Engineer: The target surface this minibinder covers is mostly helical, with a patch of aromatic and aliphatic side chains beside a stretch of charged ones. It belongs to a RiboL-PSP-HEPN domain-containing protein from Nostocales.

The target sequence is: MNQSILAHRQKIDNLFKKFASFTEPEIQSEWSKYLCILISGFIEESLRVLLEKYCENKASPNIQKFVTKQIQDITNCKTSRITEILGKFSPIWESEFTNKIQAESKIVDEIKNSIDSVVINRHKIAHGKSVGMSYNNVSTWYKNVKKAVEILEEIIK

The starting binder is: MKLSKKRKLEVVAFLMAIIIKDIKYLSKKRKKAKNESERKRYKRREKELEIVLSNFMRRILGN

Backbone model:
């Protein structure tokens, strides 16, 4: 596992642990919003870090510079955005990601829907809108996002 | 498990301290950013957490 991604995941894991015993619903709800923001950032940073590392390993300095410029503003990483970005590098990466998140999902589209739920709710939170998510929802989404990031790391080599 | 008013305030203070520390870390990273893109990424994340902190205070503390 990439050390930057591992450190980022460990921070979020520790935050979930700190809050595991606290059950007051309205405080849990606001804490879940904080966690949702962090998880969305984890997806974005992980994808950028993996692509930067791939480029460092495979490309000449001028190509590295061009690619870094193309990926430096990765945001709003819903599933379709992730596959779009992967497809710009390789149609094989795009299809592998789609297939592997389907294969790893115990319920149809579970991982896809978790990624998309994190991103859509992050957007609502950032604009001060009401969100109807629970701590259990965010916890489940995070478990699936961790699986998705592991799959990205397998693909982007 | 229900919490007393005192315990709720203690938990809220603890949670706010975590969010504030995260905001301070992001601000430090933004100020040390090597380029405009990195600076914008940290600024965006910083702003998002400030919104969460503000909403947390408003909804939990009655502001």
């Amino acid at each position: 596992m990439n050390q930057s991604i591992l450190a980022h995941r460990q921070k979020i894991d520790n935050l979930f642990k700190k809050f595991a015993s606290f059950t007051e619903p309205e405080i849990q709800s606001e804490w879940s919003k904080y966690l949702c923001i962090l998880i969305s950032g984890f997806i974005e940073e992980s994808l950028r870090v993996l692509l930067e590392k791939y480029c460092e390993n495979k490309a000449s300095p001028n190509i590295q510079k061009f690619v870094t410029k193309q990926i430096q503003d990765i945001t709003n990483c819903k599933t379709s955005r992730i596959t779009e970005i992967l497809g710009k590098f390789s149609p094989i990466w795009e299809s592998e990601f789609t297939n592997k998140i389907q294969a790893e999902s115990k319920i149809v589209d579970e991982i896809k829907n978790s990624i998309d739920s994190v991103v859509i709710n992050r957007h609502k939170i950032a604009h001060g809108k009401s969100v109807g998510m629970s701590y259990n929802n965010v916890s489940t989404w995070y478990k699936n996002v961790k699986k998705a990031v592991e799959i990205l790391e397998e693909i982007i080599k | 498990m229900k919490l007393s008013k005192k315990r709720k305030l203690e938990v809220v203070a603890f949670l706010m301290a975590i969010i504030i520390k995260d905001i301070k870390y992001l601000s430090k990273k933004r100020k040390k950013a090597k380029n405009e893109s990195e600076r914008k990424r940290y600024k965006r994340r910083e702003k998002e957490l400030e919104i969460v902190l503000s909403n947390f205070m408003r909804r939990i503390l009655g502001n």

How do they fit together?

Analyst: The binder's first helix lies against target Phe19, Phe22, Ile27, Trp31 and Tyr34. Its second runs from target Gln72 past Arg122 and Ile37 to Glu30. All structures and binding outcomes here are computational estimates, and none has been measured. Each design makes substitutions in the running best, initially the starting binder, and is compared with it.

Engineer: How would you describe the impact of Leu15→Ala, Arg41→Glu and Leu49→Glu on binding?

Analyst: Negative, the predictions say. Ala15 still touches target Phe19 and Trp31, with less bulk. Glu41 loses arginine's contacts with target Arg48 and Gln72 and sits near the like-charged target Glu44, while Glu49 keeps target Tyr34 but loses Ile37. Thinner packing and repulsion may both contribute.

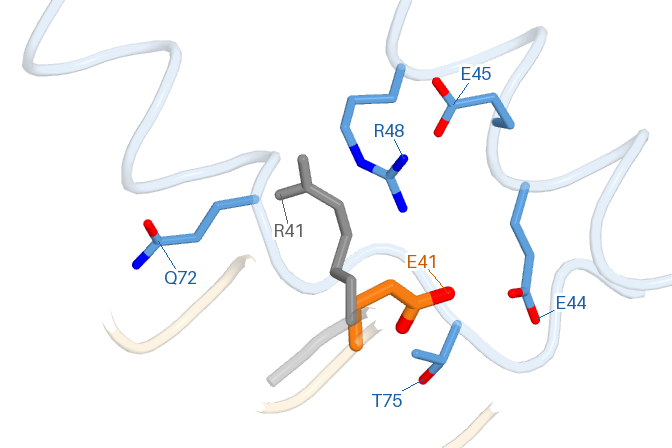
Arg41→Glu near target Glu44, Arg48 and Gln72, with the old side chain gray, the new one orange and target residues blue. Only one of the repeated predictions is pictured each time, with dashes for its possible hydrogen bonds; the description keeps to bonds found in a majority of the models.

Engineer: Would Lys2→Ala, Lys8→Val and Ile51→Trp be worth keeping?

Analyst: No, predicted binding declines sharply. The lysines' glancing contacts around target Glu24 vanish. Trp51 reaches beyond target Ala126 to Ile125 and Gly128, but binder Val12 and Ser37 each lose a contact. The bulky ring may shift the binder, though its effect isn't isolated.

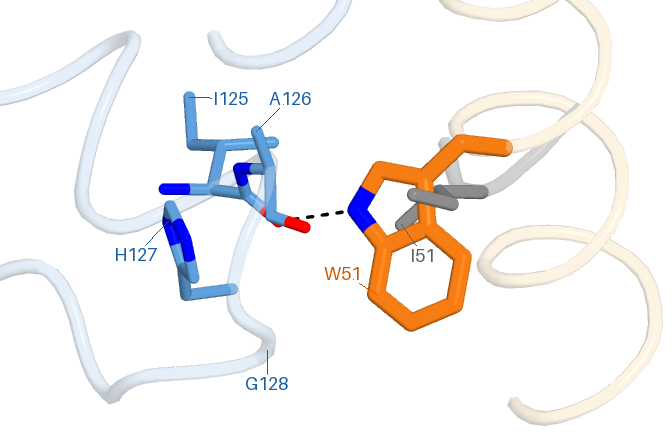
Ile51→Trp beside target Ile125, Ala126 and Gly128.

Engineer: Does the binder bind better with Leu15→Asp, Arg41→Asn and Arg44→Lys?

Analyst: No, it is predicted to be far worse, and its placement is too uncertain to describe new contacts. Binder Leu15 lies against target Phe19 and Trp31, where burying a charge would plausibly be costly. Replacing the arginines also puts bonds to target Gln72 and Glu44 at risk.

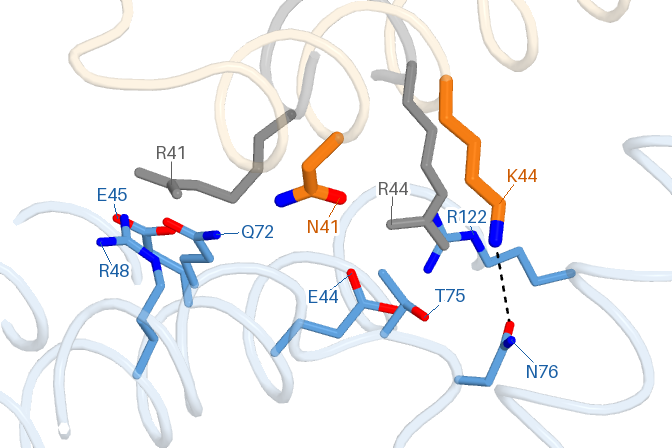
Arg44→Lys and Arg41→Asn with target Glu44, Arg48, Gln72 and Arg122.

Engineer: What impact do Val11→Trp, Arg45→Gln and Phe56→Met have?

Analyst: Negligible, as modelled. Trp11 covers target Phe22 and Ile27 as valine does, and Met56 stays against target Glu30. Gln45 gives up the salt bridge to target Glu45, which suggests that pairing is dispensable.

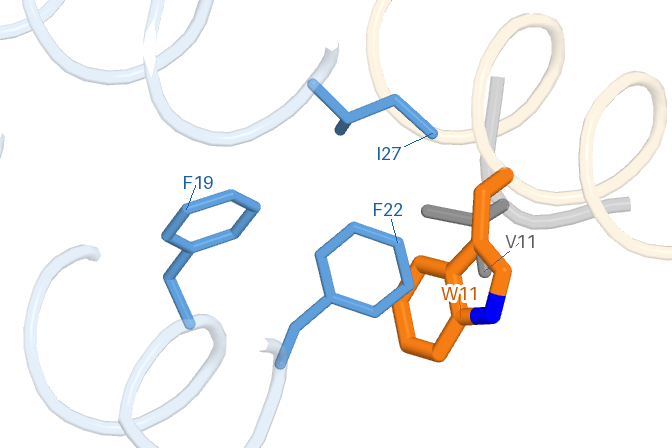
Val11→Trp beside target Phe19, Phe22 and Ile27.

Engineer: If Leu15→Met were adopted alone, would it be worth keeping?

Analyst: Yes, predicted binding improves, and this becomes the running best. Met15 keeps target Phe19 and Trp31 and also reaches Ile27, while binder Val11, Ile18 and Phe56 gain packing. A flexible, unbranched nonpolar chain probably settles more easily among those rings.

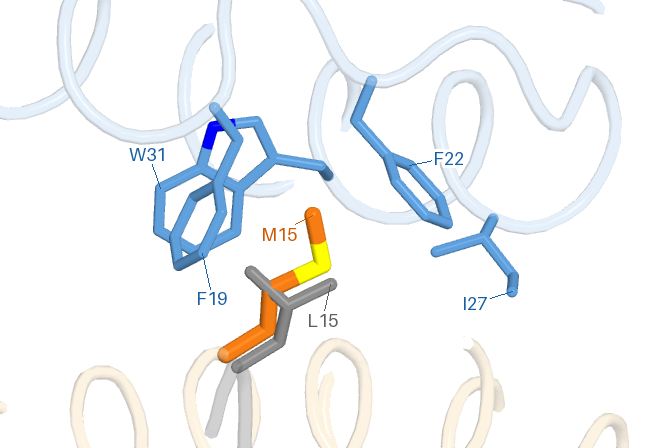
Leu15→Met among target Phe19, Phe22, Ile27 and Trp31.

Engineer: Is binding better with Ile18→Val, Arg44→Gln and Arg59→Lys?

Analyst: No, it is computed to be about the same, so these aren't kept. The smaller Val18 holds target Trp31 and Tyr34 but lets go of target Leu15, Lys18 and Phe19. Gln44 loses the salt bridge to target Glu44 but also removes a positive charge beside target Arg122, and those effects may offset each other. Lys59 still pairs with target Glu30.

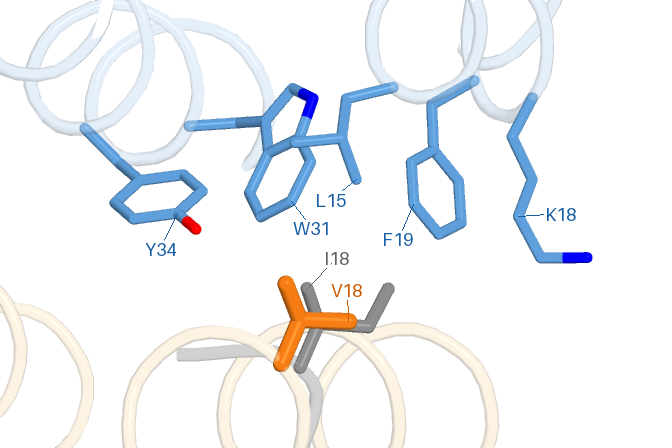
Ile18→Val among target Leu15, Lys18, Phe19, Trp31 and Tyr34.

Engineer: How would you describe the impact of Arg45→Thr, Asn55→Ser and Phe56→Ile?

Analyst: Positive, by the predictions, and all three join Met15 in the running best. On the second helix, Thr45 trades the salt bridge with target Glu45 for a hydrogen bond to target Arg122. Ser55 hydrogen-bonds to target Glu30 and Lys33, where asparagine only grazes Glu30. Ile56 keeps target Glu30 but loses Trp31. Short polar groups may suit this charged surface, but no single substitution can take the credit.

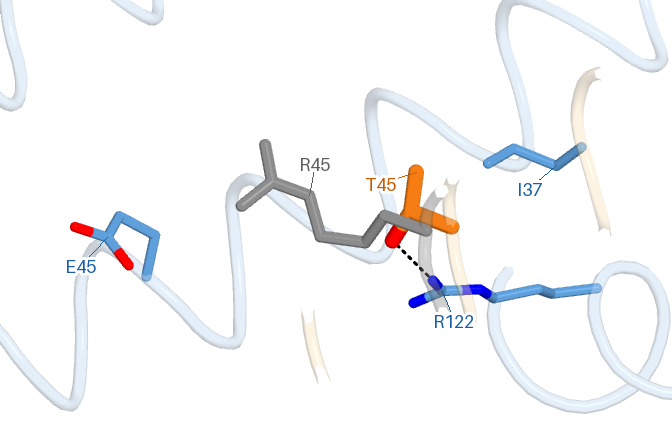
Arg45→Thr near target Ile37, Glu45 and Arg122.

Engineer: Would Met15→Arg, Ile51→Leu and Ile56→Lys be worth adopting?

Analyst: No, modelled binding declines. Arg15 still lies against target Phe19 and Trp31 and adds hydrogen bonds to target Gln28 and the Ile27 backbone, but these may not repay the cost of putting a charge in a nonpolar patch. Leu51 and Lys56 keep their positions' contacts with target Ala126 and Glu30 respectively. Elsewhere, binder Val11 slips off target Ile27, and binder Glu48 off target Ile37.

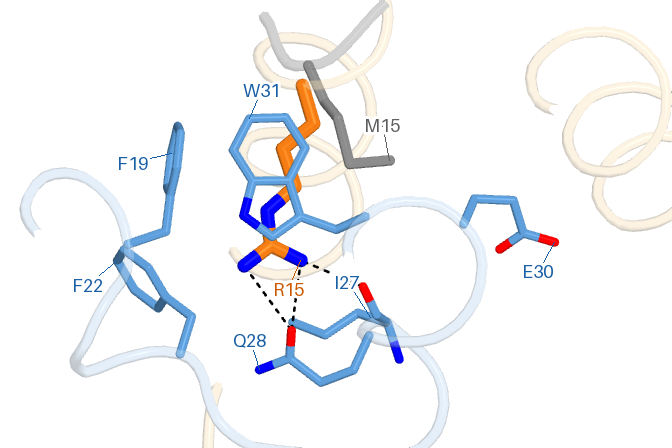
Met15→Arg among target Phe19, Ile27, Gln28 and Trp31.

Engineer: Does it bind better with Lys2→Arg, Met15→Gly and Glu48→Met?

Analyst: No, the prediction is worse. With no side chain, Gly15 hardly reaches target Phe19 and Trp31, and glycine can also loosen a helix. Met48 keeps glutamate's packing against target Ile37, Arg122 and Ala126 but cannot form the salt bridge to Arg122. Either loss could matter. Position 2 only brushes the target, before and after.

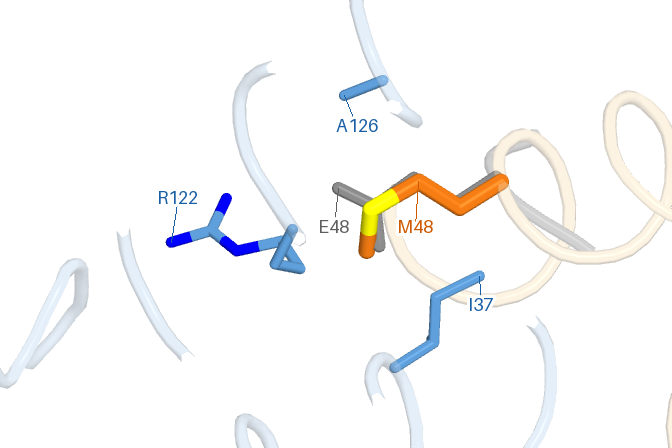
Glu48→Met beside target Ile37, Arg122 and Ala126.

Engineer: What is the impact of Ile20→Glu, Arg39→Lys and Arg44→Lys?

Analyst: Most likely negligible, as computed. Positions 20 and 39 have no lasting contact with the target in either form. Lys44 loses arginine's bonds to target Glu44 and Asn76 while staying near the like-charged Arg122, so those bonds appear to add little.

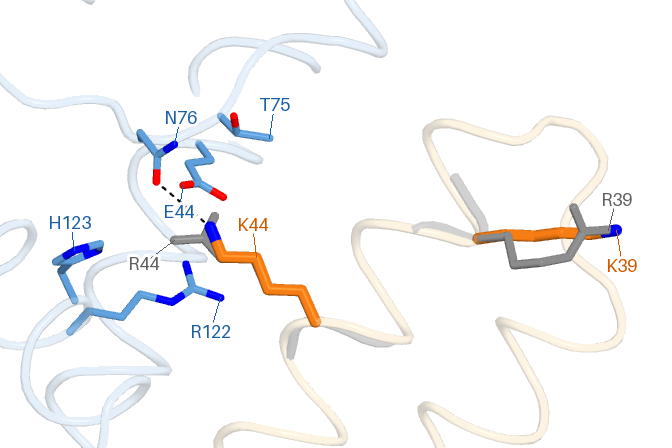
Arg44→Lys and Arg39→Lys, shown with target Glu44, Asn76 and Arg122.

Engineer: Are Ser37→Asp, Arg44→Ser and Leu49→Val worth keeping?

Analyst: Not especially; predicted binding barely changes. Asp37 rests against target Gln72 and Asp73 without serine's hydrogen bond, and Ser44 retains only a faint touch on target Arg122. Val49 preserves the packing against target Tyr34 and Ile37, so a smaller nonpolar group seems adequate there.

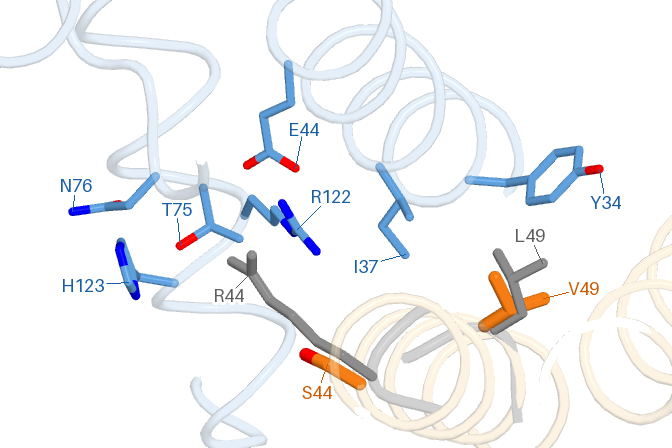
Arg44→Ser and Leu49→Val with target Tyr34, Ile37, Glu44 and Arg122.

Engineer: Does the binder bind better with Leu3→Met?

Analyst: No, about the same in the model. Leu3, in the binder's opening loop, lies against target Glu24 and makes a backbone hydrogen bond to it. Met3 only skims target Phe22, Glu24 and Ile27. Either the loop contact matters little, or new packing by binder Phe14 and Ile60 compensates.

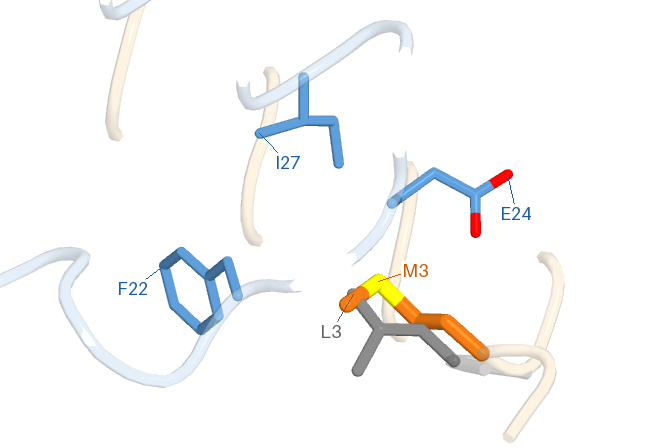
Leu3→Met near target Phe22, Glu24 and Ile27.

Engineer: How would you describe the impact of Asp22→His?

Analyst: It is expected to be negligible. On the first helix, His22 loses the salt bridge to target Lys11 but keeps both the hydrogen bond and the packing with target Tyr34. A negative charge seems unnecessary here.

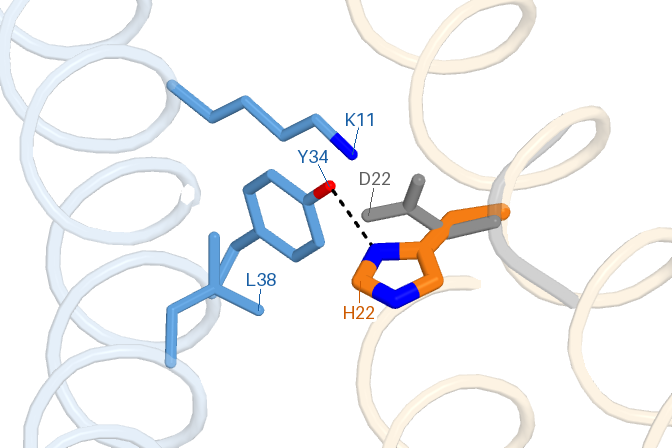
Asp22→His beside target Lys11, Tyr34 and Leu38.

Engineer: If Arg59→Lys were adopted alone, would it be worth keeping?

Analyst: Not particularly; computed binding hardly moves. This time Lys59, near the end of the second helix, loses the salt bridge to target Glu30 and remains close to target Lys33. Binder Ile60 gains packing against that same glutamate, which may make up the difference.

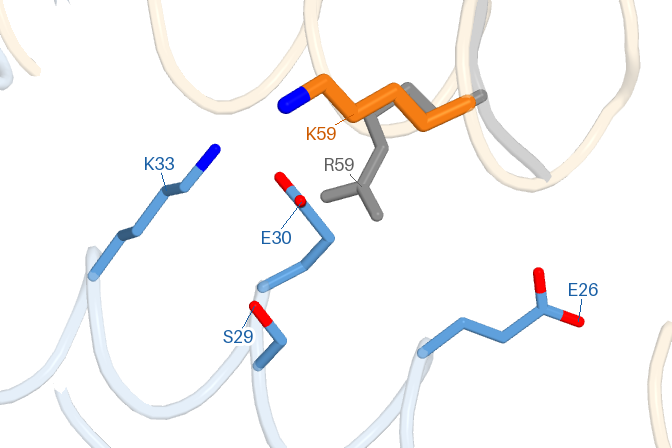
Arg59→Lys near target Glu26, Glu30 and Lys33.

Engineer: Is binding better with just Lys2→Arg?

Analyst: No, it is predicted to be about the same. Lysine grazes target Thr23 and Glu24, and arginine grazes only Glu24. That points to Gly15, Met48 or both as the likelier cause of the decline in the earlier design containing Arg2.

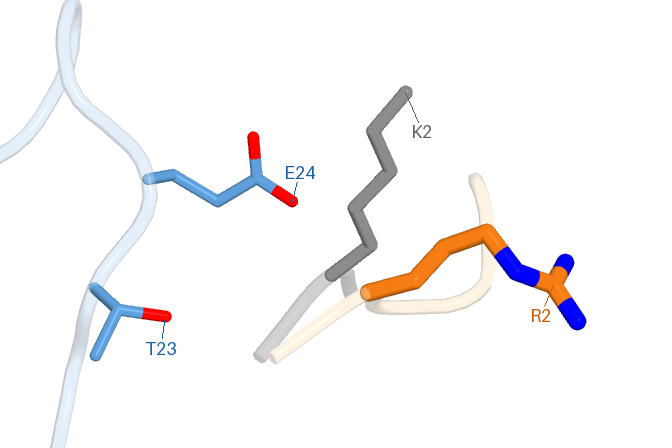
Lys2→Arg near target Thr23 and Glu24.

Engineer: What impact does Ile60→Met have?

Analyst: Next to none, as modelled. Met60 keeps target Glu26 and Ile27 and extends to Glu30, and binder Arg59 gains a hydrogen bond to target Ser29. Binder Val12 loses target Ile27, however, so the changes may cancel.

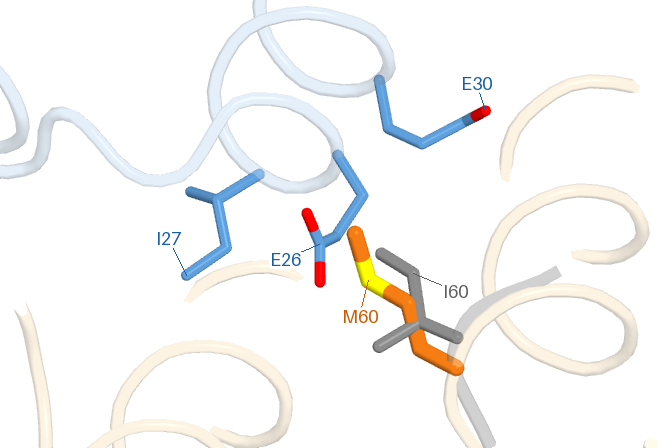
Ile60→Met beside target Glu26, Ile27 and Glu30.

Engineer: Would Leu3→Phe, Phe14→Thr and Ile56→Val be worth keeping?

Analyst: Not especially; predicted binding stays much the same. Phe3 exchanges the contacts with target Glu24 for packing against target Phe22. Thr14 still meets target Phe19 and Val56 still meets target Glu30, so smaller side chains appear to be tolerated at both.

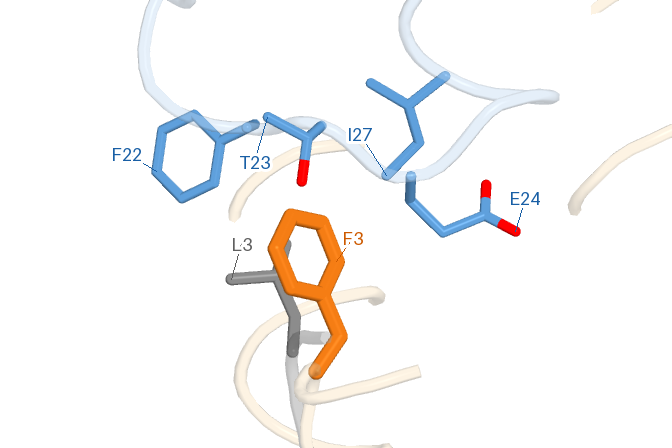
Leu3→Phe near target Phe22, Thr23, Glu24 and Ile27.

Engineer: Which design is best overall?

Analyst: The one carrying Leu15→Met, Arg45→Thr, Asn55→Ser and Phe56→Ile. It is predicted to bind far better than the starting binder, and its interface is modelled with confidence.

Its sequence is: MKLSKKRKLEVVAFMMAIIIKDIKYLSKKRKKAKNESERKRYKRTEKELEIVLSSIMRRILGN

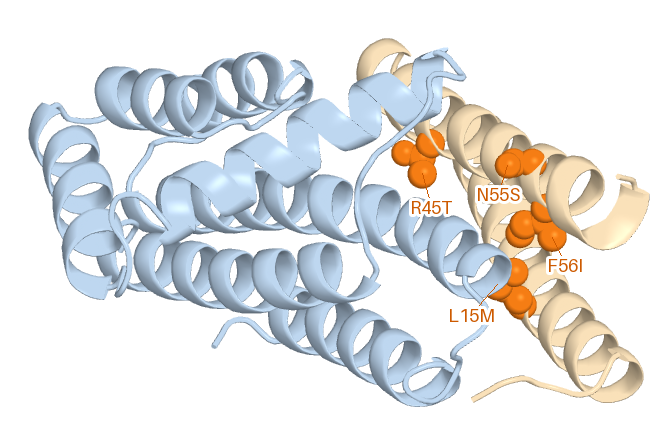
The whole final complex, with the target pale blue, the binder pale orange and the side chains that differ from the start as orange spheres.

Engineer: So what does this target want from a binder?

Analyst: The predictions favor a nonpolar face on the first helix, with binder positions 11, 15, 18 and 19 covering target Phe19, Phe22, Ile27, Trp31 and Tyr34. The clearest preference is methionine at 15, the only substitution that improves predicted binding on its own.

On the second helix they favor keeping Glu48 paired with target Arg122, and modest nonpolar groups at 49 and 51 against target Tyr34, Ile37 and Ala126. Small hydroxyl side chains at 45 and 55, with isoleucine at 56, are favored as a set. Positions 2, 3, 22, 44, 59 and 60 each accept a substitution with little predicted effect, even where a salt bridge is lost.

They disfavor designs with a charged or very small residue at 15, tryptophan at 51, glutamates at 41 and 49, or methionine in place of Glu48. Each of those comes with other substitutions, so the blame is inferred, and the pattern is most consistent at position 15.